An antibody approaching this site on a DUF1795 domain-containing protein from Streptomyces must solve a mixed chemical problem. An acid-rich loop and strand lie beside a helix and neighbouring strands bearing hydrophobic and basic side chains, and every charge stripped of water needs compensation. The structures and binding effects described here are plausible, but they are computed, not measured.

Target: MPTADARNAFGYTLVIPPGWTRIPLKEGTQDAVKKIVDDAADRLSPDLPRDKVADARLELYRRLNASVKEARQRDGVDLYLPVEPMHGLLIAASIIVTKPETAQRDGVTRHDVLTQLLAGATDSEPAEVDGAAAVRKARTVPADPAKGVEAPSRHVDYVVQVPSNGADSGWLVVSFSTLGDGDPEGDFTEILVELFDAVMTTFRWRTE

Starting antibody Fv: VH: QVQLTESGPGLVAPSQSLSITCTVSGFKLTSHSVHWVRQPPGKGLEWLVVIERASRTKYNSALKSRLSISKDNSKSQVFLKMNSLQTDDTAMYYCARLGDDNYWGQGTTLTVSS VL: DIELTQSPATLSVTPGDSVSLSCRASQSIDVLLHWYQQKSHESPRLLIKYAKTLDSGIPSRFSGSGSGTDFTLSINSVETEDFGMYFCQQSLTWPLTFGGGTKLEIK

In silico complex, binder last:
């Protein structure tokens, strides 16, 4: 009798790097954005003039909402991104968690969506995420000014089978993207990819 | 252009050890996993082991006690070692990338015979 | 380990015939099933990935279908270069496993 994954997953957890935060994309989004802005403002020097604090709040609010908008266009359920500078620079990176079956449209099955995602012209390899089967896919997306993509980016996706106490399982996609330092094949970008891979080793299914 | 090339001893006596090398070009070992697969004469394919881009390894459980794998990223080489060879280890040994972009070496024959 | 059972073991056909090769998994592997061709004295060649997606450069006479436990490779109008061995392989769980193969031979 082959052993199937006996778990039924109802969610997941990740341990994200210091200086990163989670923004839920279904409910509570604006409360999370407000908390991030408030916390960031609390870390500012108390010597800053009031108008400089207000400007910093407004700029962070605008950047977070732009990231939220982009993640929602991709049907994300959770967004993770850095909110504290590293060495004086805020890293342009994000993690978006997506459930492909929640993005179904008329006439397109979840199987069709998943096959298109898996069969892309990218590097891929088998992976394992908290005991569940997965596919890791990596690609570099070139700049495309005609589509508003001003810089090349590096993308790494984990397409993970959701544990289900049955034959039918859904899939969860965890997508990382970064502009790095502008070189999507460079050493700094590879360090960020390694960081994301390490984050994925902390992934755990929630079964309760 | 992606290429994988196996090199090994050809003929080995029983109870000895196999050492075979996979030399790769057209990609970096820090970016892709490399697998070893063998095929006994006239038989099917048997997956042996993978070394992942971050040097993690997974082994065929039936052979794990006799297998080890390592690599040298700077030399673009992957090393397979198998101990305590028996005649039923006689096979063609392949190194491969088994993802969406799928590449196999030409294979190297190992014969285990007195 | 996930066992893949291929049938038939041998299929004898005349060029121009259409054929179907079966692969059954011992447990559900969703779409994580791949098909390979191996000609005499050659390395395996990927034909179909994720149950039904043709690899680049593979002729359209090849097609795949199925999900879960039952998978089929179909060849519409077999050509002389198609004779050889066909293997299925799963990538759902470690260890990776291959089916025992189907030999496609000239009648």

Numbering is sequential along each chain. Binder residues are labelled heavy or light, and all others belong to the target. Initially the heavy chain faces D123, S124, E125 and E128, while the light chain covers R110, H111, L118, P126, A133 and W171. Each mutant derives from, and is compared with, the best design so far, called the reference.

With heavy S33R, R97Y and D100Q introduced, predicted affinity falls steeply. In the reference, heavy S33 in CDR-H1 hydrogen-bonds to E125, and in CDR-H3, heavy D100 bonds to S124 while heavy R97 grazes D123. Arginine might complement E125 in charge yet be too long for the space. The mutant has no reliable bound model to test that idea.

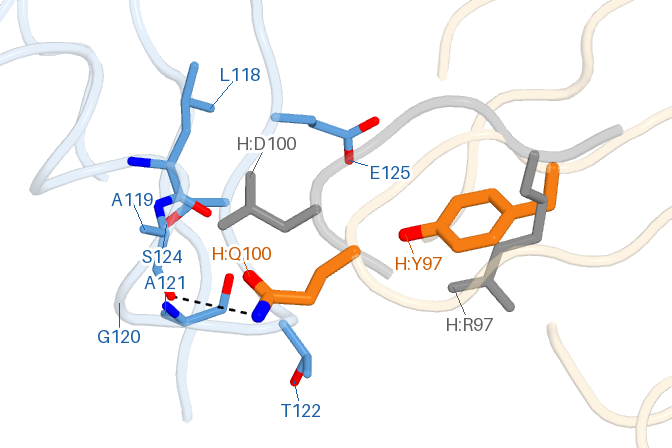
Heavy D100Q and R97Y near target T122, S124 and E125, with old side chains gray, new ones orange and target residues blue. Each close-up shows one of several predicted models, with close polar atoms joined by dashes; a bond that most other predictions lack is treated as absent in the text.

The expectation for heavy R56N, G99E and D100G is much weaker binding, and no dependable complex emerges. Heavy R56 has no lasting contact to lose. However, glutamate at heavy 99 brings another charge toward the acidic strand, and glycine at heavy 100 deletes the side chain facing S124. Either could be costly.

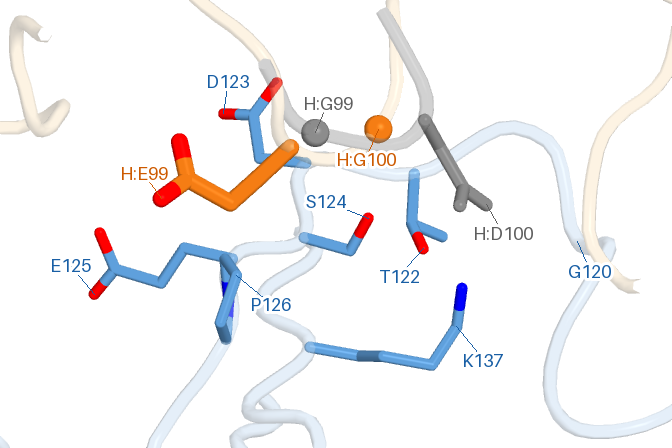
Heavy D100G and G99E, overlaid on the reference pose, near target D123, S124 and E125.

After heavy R97H with light D30N and V31T, the binder shows a large predicted loss in affinity. In CDR-L1, light D30 forms a salt bridge with R110 and both hydrogen-bonds to and rests against W171, while light V31 lies on H111. The replacements keep roughly those shapes but remove a charge and add a hydroxyl. With the mutant's placement uncertain, no mutation can be singled out.

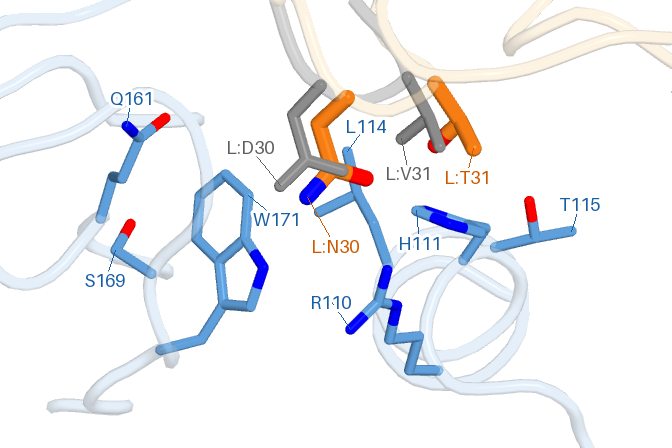
Light D30N and V31T near target R110, H111 and W171.

The modelled interaction between the target and the heavy R53P, light D30P and light V31A mutant suffers badly, leaving no credible arrangement. Heavy R53 in CDR-H2 normally pairs with E125 and D197. The prolines remove complementary charges from both chains and constrain their loops, while alanine offers H111 less surface.

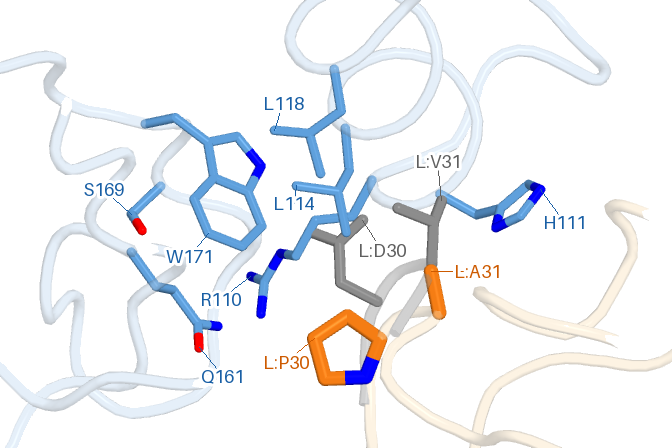
Light D30P and V31A near target R110, H111 and W171.

Heavy R53Y and D100N with light S91F merit a look, because together they impair predicted binding. Heavy Y53 lies against E125, R136 and D197 and hydrogen-bonds to R136 and Y158, but cannot replace arginine's salt bridges. Heavy N100 reaches the backbone of A121, and light F91 in CDR-L3 covers S124 through P126. Meanwhile light D30 loses W171. The new contacts apparently fail to repay these losses.

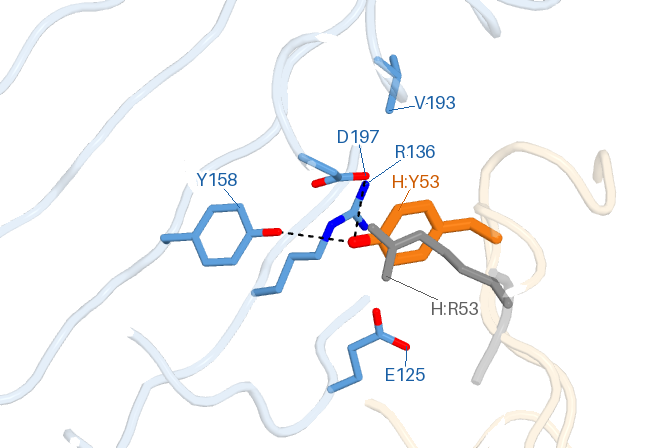
Heavy R53Y among target E125, R136, Y158 and D197.

Light D30L renders the binder far less potent at binding in the prediction, with no trustworthy docked structure. This mutation stands alone, so the position itself is implicated. Leucine could in principle lie against W171, but it can neither accept a hydrogen bond nor balance the charge of R110.

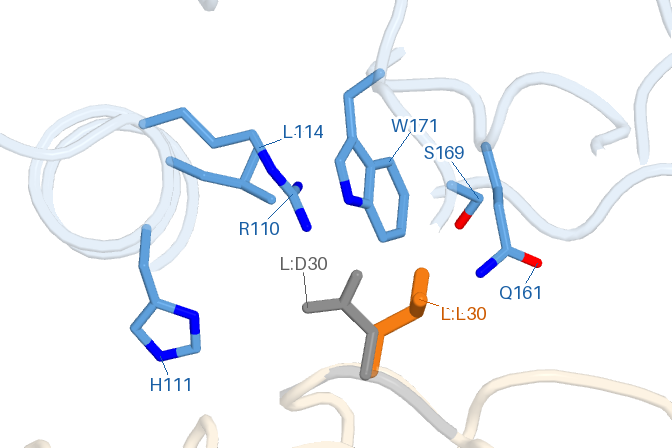
Light D30L, overlaid on the reference pose, near target R110 and W171.

With heavy R97L and D101V and light D30N and L32D in place, computed affinity drops sharply and the binding geometry is unresolved. Both heavy residues only skim the loop around D123. The light mutations look more damaging, since they neutralize the partner of R110 and put a carboxylate where leucine rests on W171.

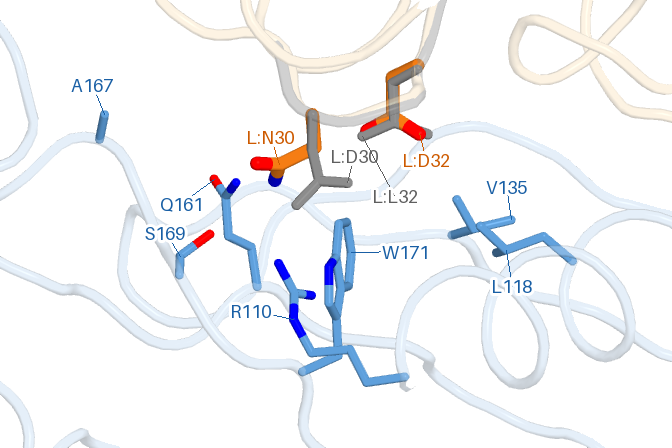
Light D30N and L32D, overlaid on the reference pose, near target R110, V135 and W171.

Light D30T is expected to weaken binding greatly, again without a convincing complex. Threonine can hydrogen-bond, but it is neutral and branches close to the backbone. Together with leucine, it suggests that neither hydrophobicity nor simple polarity substitutes for this carboxylate beside R110 and W171.

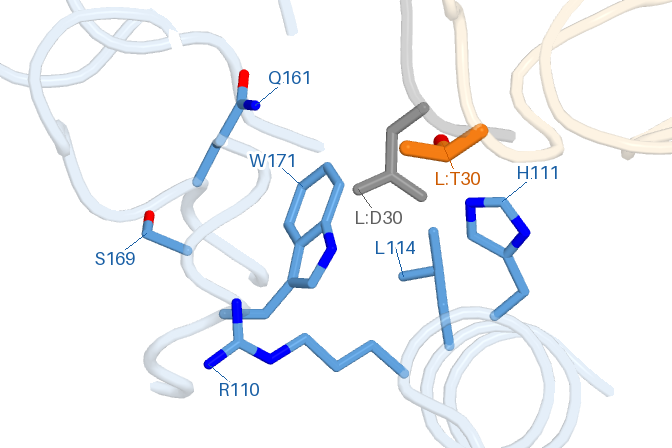
Light D30T near target R110, H111 and W171.

After heavy K58Y and G99S with light T53V, the binder shows a predicted gain in affinity. Heavy 58 in CDR-H2 trades its salt bridge to E128 for a hydrogen bond and ring packing with the same residue. Heavy S99 fits against E125. In CDR-L2, light V53 settles on A119, which threonine only brushed, and light K52 meets T115. Closer packing may explain the gain, though the credit cannot be divided. This mutant becomes the reference.

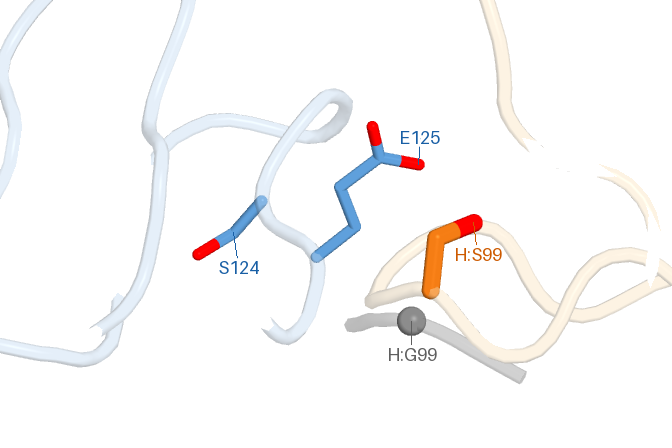
Heavy G99S beside target S124 and E125.

The interaction between the target and the heavy E52Q mutant benefits in the model. This CDR-H2 glutamate lies marginally against P126 and A127, whereas glutamine contacts E125 and hydrogen-bonds to it. Turning an acid into an amide probably relieves repulsion while supplying a donor. The binder also shifts: heavy S99 gains D123 and S124, and light L32 gains V135, while heavy S33 loses its backbone bond to E125 and heavy R53 leaves R136 and Y158. The mutation is carried forward.

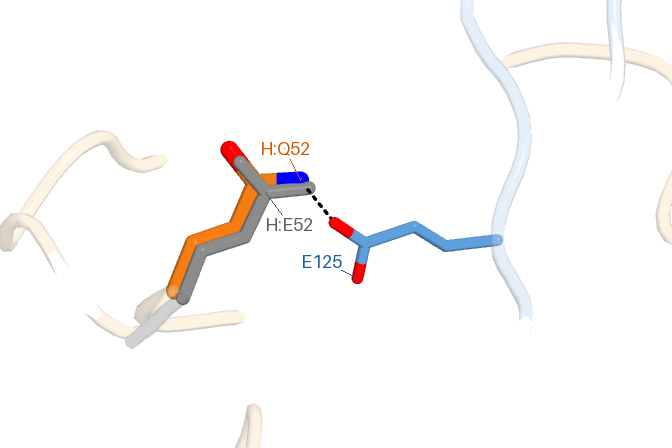
Heavy E52Q beside target E125, with the old binder overlaid on the new pose.

Light L92F is instructive, because it leaves predicted binding about where it was. This CDR-L3 position rests on A133 with either side chain, so the ring finds no new partner, and heavy S99 and D100 lose contacts with S124. The reference is unchanged.

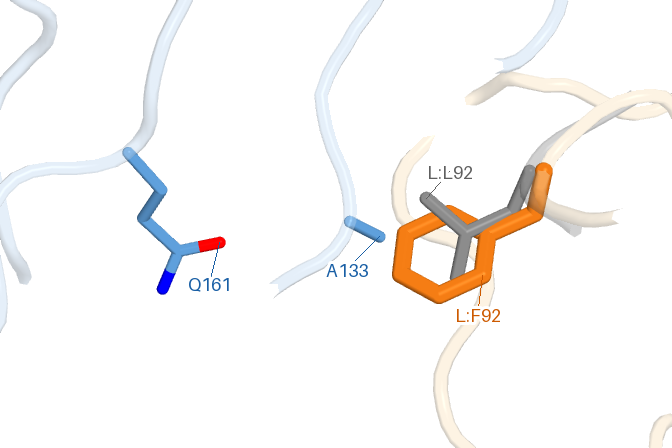
Light L92F near target A133 and Q161.

Heavy S31T makes the binder neither appreciably more nor less potent in the prediction, and is not kept. Serine at this CDR-H1 position skirts D123, R154 and E185, while threonine lies against E190. The distant salt bridge between light D30 and R110 also disappears, which suggests that the value of that aspartate extends beyond this pairing.

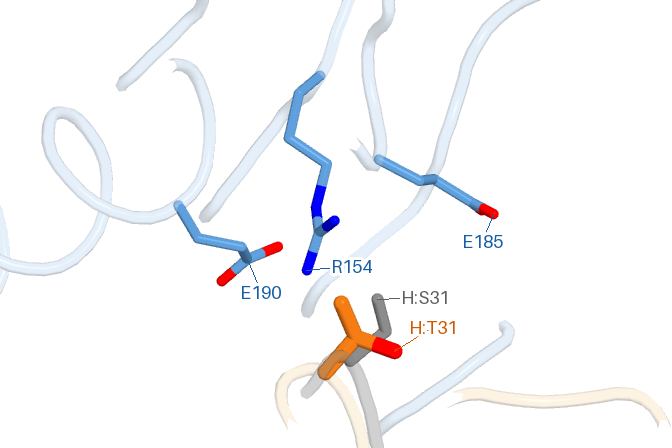
Heavy S31T near target R154, E185 and E190.

With heavy S33D, D100I and D101Y and light S91N introduced, predicted affinity plunges and no position on the target is well supported. Heavy D33 would confront E125 with like charge in place of a hydrogen bond, and the heavy I100 side chain cannot bond to S124. The other mutations enlarge residues that make only glancing contact.

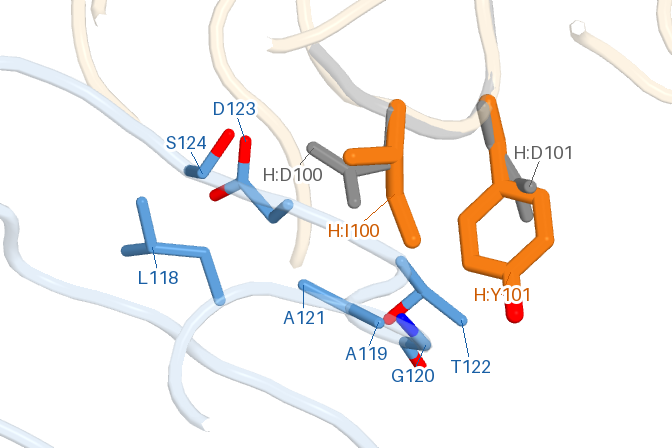
Heavy D100I and D101Y, overlaid on the reference pose, near target A121 through S124.

The forecast for heavy K28R and S31Y with light V31N and S91F is much weaker binding. Light V31 sits on H111 and L114, a surface probably less suited to an amide. The other positions hardly reach the target, and larger side chains there might crowd it. Without a reliable structure, the cause remains open.

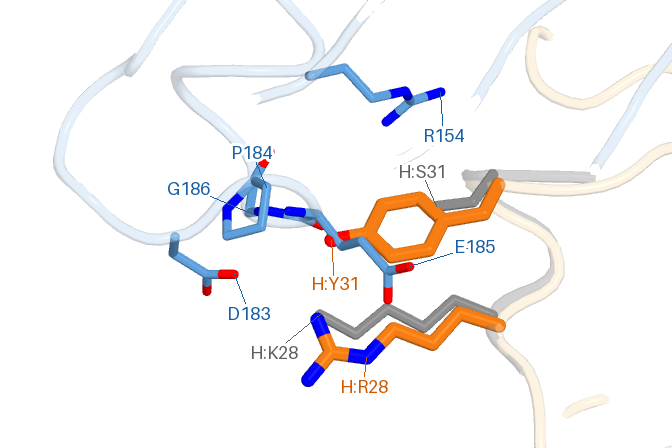
Heavy S31Y and K28R, overlaid on the reference pose, near target R154 and E185.

After heavy R56K, the binder shows approximate parity with the reference in predicted affinity. Neither side chain holds a persistent target contact from this CDR-H2 position, and the charge is conserved. A new backbone hydrogen bond between heavy D101 and T122 brings no clear advantage, and arginine stays.

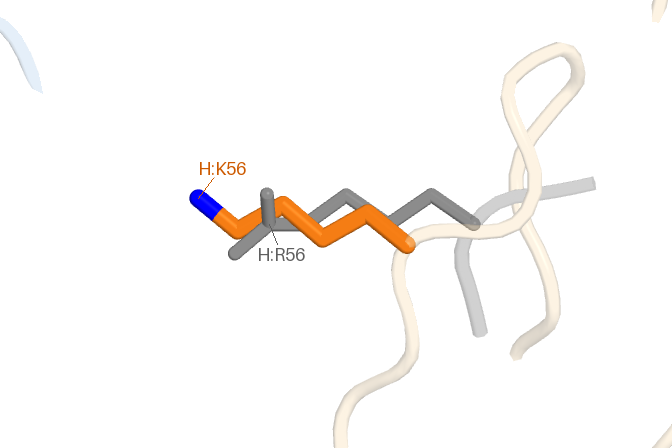
Heavy R56K, with no target residue close enough to be drawn.

The predicted interaction between the target and the mutant combining heavy S31T and D100S with light S91G and L92F improves. Heavy D100 bonded to S124, whereas the smaller, neutral serine engages both D123 and S124 through side-chain and backbone hydrogen bonds. Light F92 adds Q161 to its contact with A133, while heavy T31 and light G91 remain peripheral. As the binder shifts, heavy R56 pairs with E128, heavy R53 returns to R136 and heavy S33 regains its backbone bond to E125, although heavy Q52 releases E125 and heavy S99 no longer rests on D123. Heavy S31T and light L92F were each neutral alone, and removing an acid beside D123 is an attractive explanation, but no mutant isolates it. All four mutations enter the reference.

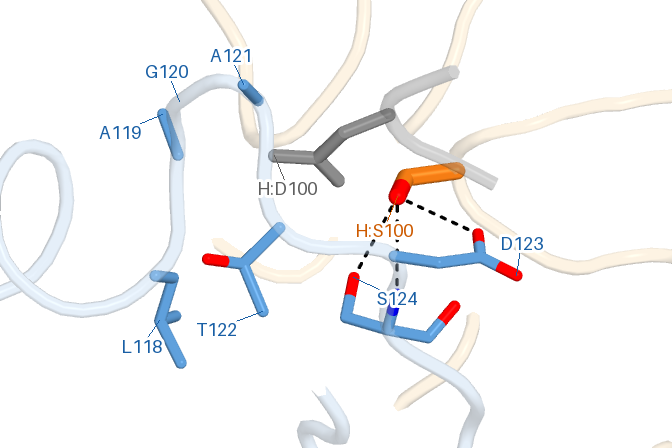
Heavy D100S beside target D123 and S124.

Heavy R53K and S100Y with light Y50H and L96F deserve attention, because they severely impair predicted binding and yield no convincing complex. Lysine keeps the charge but lacks the broad guanidinium spanning E125 and D197. Tyrosine may not fit the close hydrogen-bond network of heavy S100. Histidine shortens light Y50, which covers L118, A119 and V135 and bonds to S124, and phenylalanine enlarges light L96 against P126. Any of these could contribute.

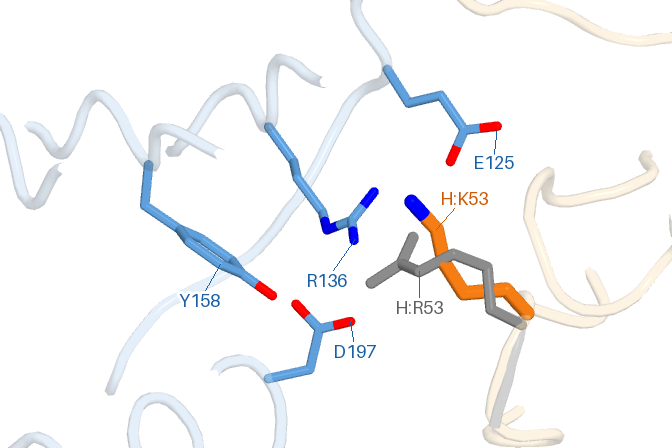
Heavy R53K, overlaid on the reference pose, near target E125, R136 and D197.

The best design overall carries heavy S31T, E52Q, K58Y, G99S and D100S with light T53V, S91G and L92F. Its modelled interface is well defined, and it is predicted to bind far better than the starting antibody.

Final design: VH: QVQLTESGPGLVAPSQSLSITCTVSGFKLTTHSVHWVRQPPGKGLEWLVVIQRASRTYYNSALKSRLSISKDNSKSQVFLKMNSLQTDDTAMYYCARLSSDNYWGQGTTLTVSS VL: DIELTQSPATLSVTPGDSVSLSCRASQSIDVLLHWYQQKSHESPRLLIKYAKVLDSGIPSRFSGSGSGTDFTLSINSVETEDFGMYFCQQGFTWPLTFGGGTKLEIK

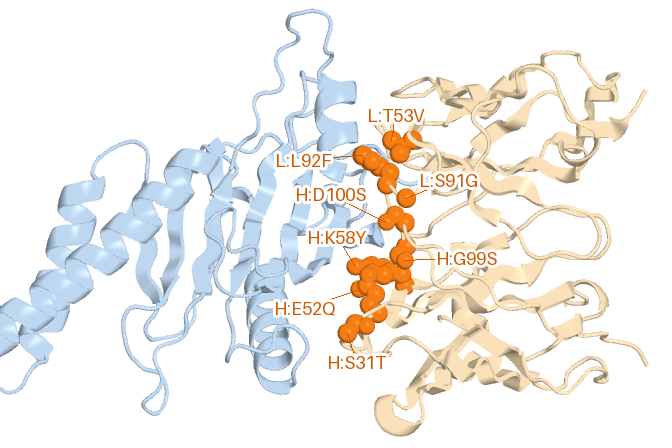
The final complex, with the target pale blue, the binder pale orange and side chains that differ from the start as orange spheres.

Against the acidic stretch from D123 to E128, the predictions favor small hydrogen-bonding side chains up close and arginines reaching in. Serines at heavy 33, 99 and 100 serve D123 through E125. Heavy R53 pairs with E125 and D197, heavy R97 with D123, and heavy R56 with E128, which heavy Y58 also hydrogen-bonds. Heavy 52 does better as an amide than as an acid.

On the light chain, they favor aspartate at 30 beside R110 and W171, with nonpolar or aromatic side chains at 31, 32, 50, 53, 92, 94 and 96 covering the helix and adjoining strands. Replacing light D30 is the clearest thing to avoid. The evidence against replacing heavy R53, adding acids near E125, placing bulk at heavy 33 or 100, or making light 31 and 32 polar is less direct, since it comes from combined mutations.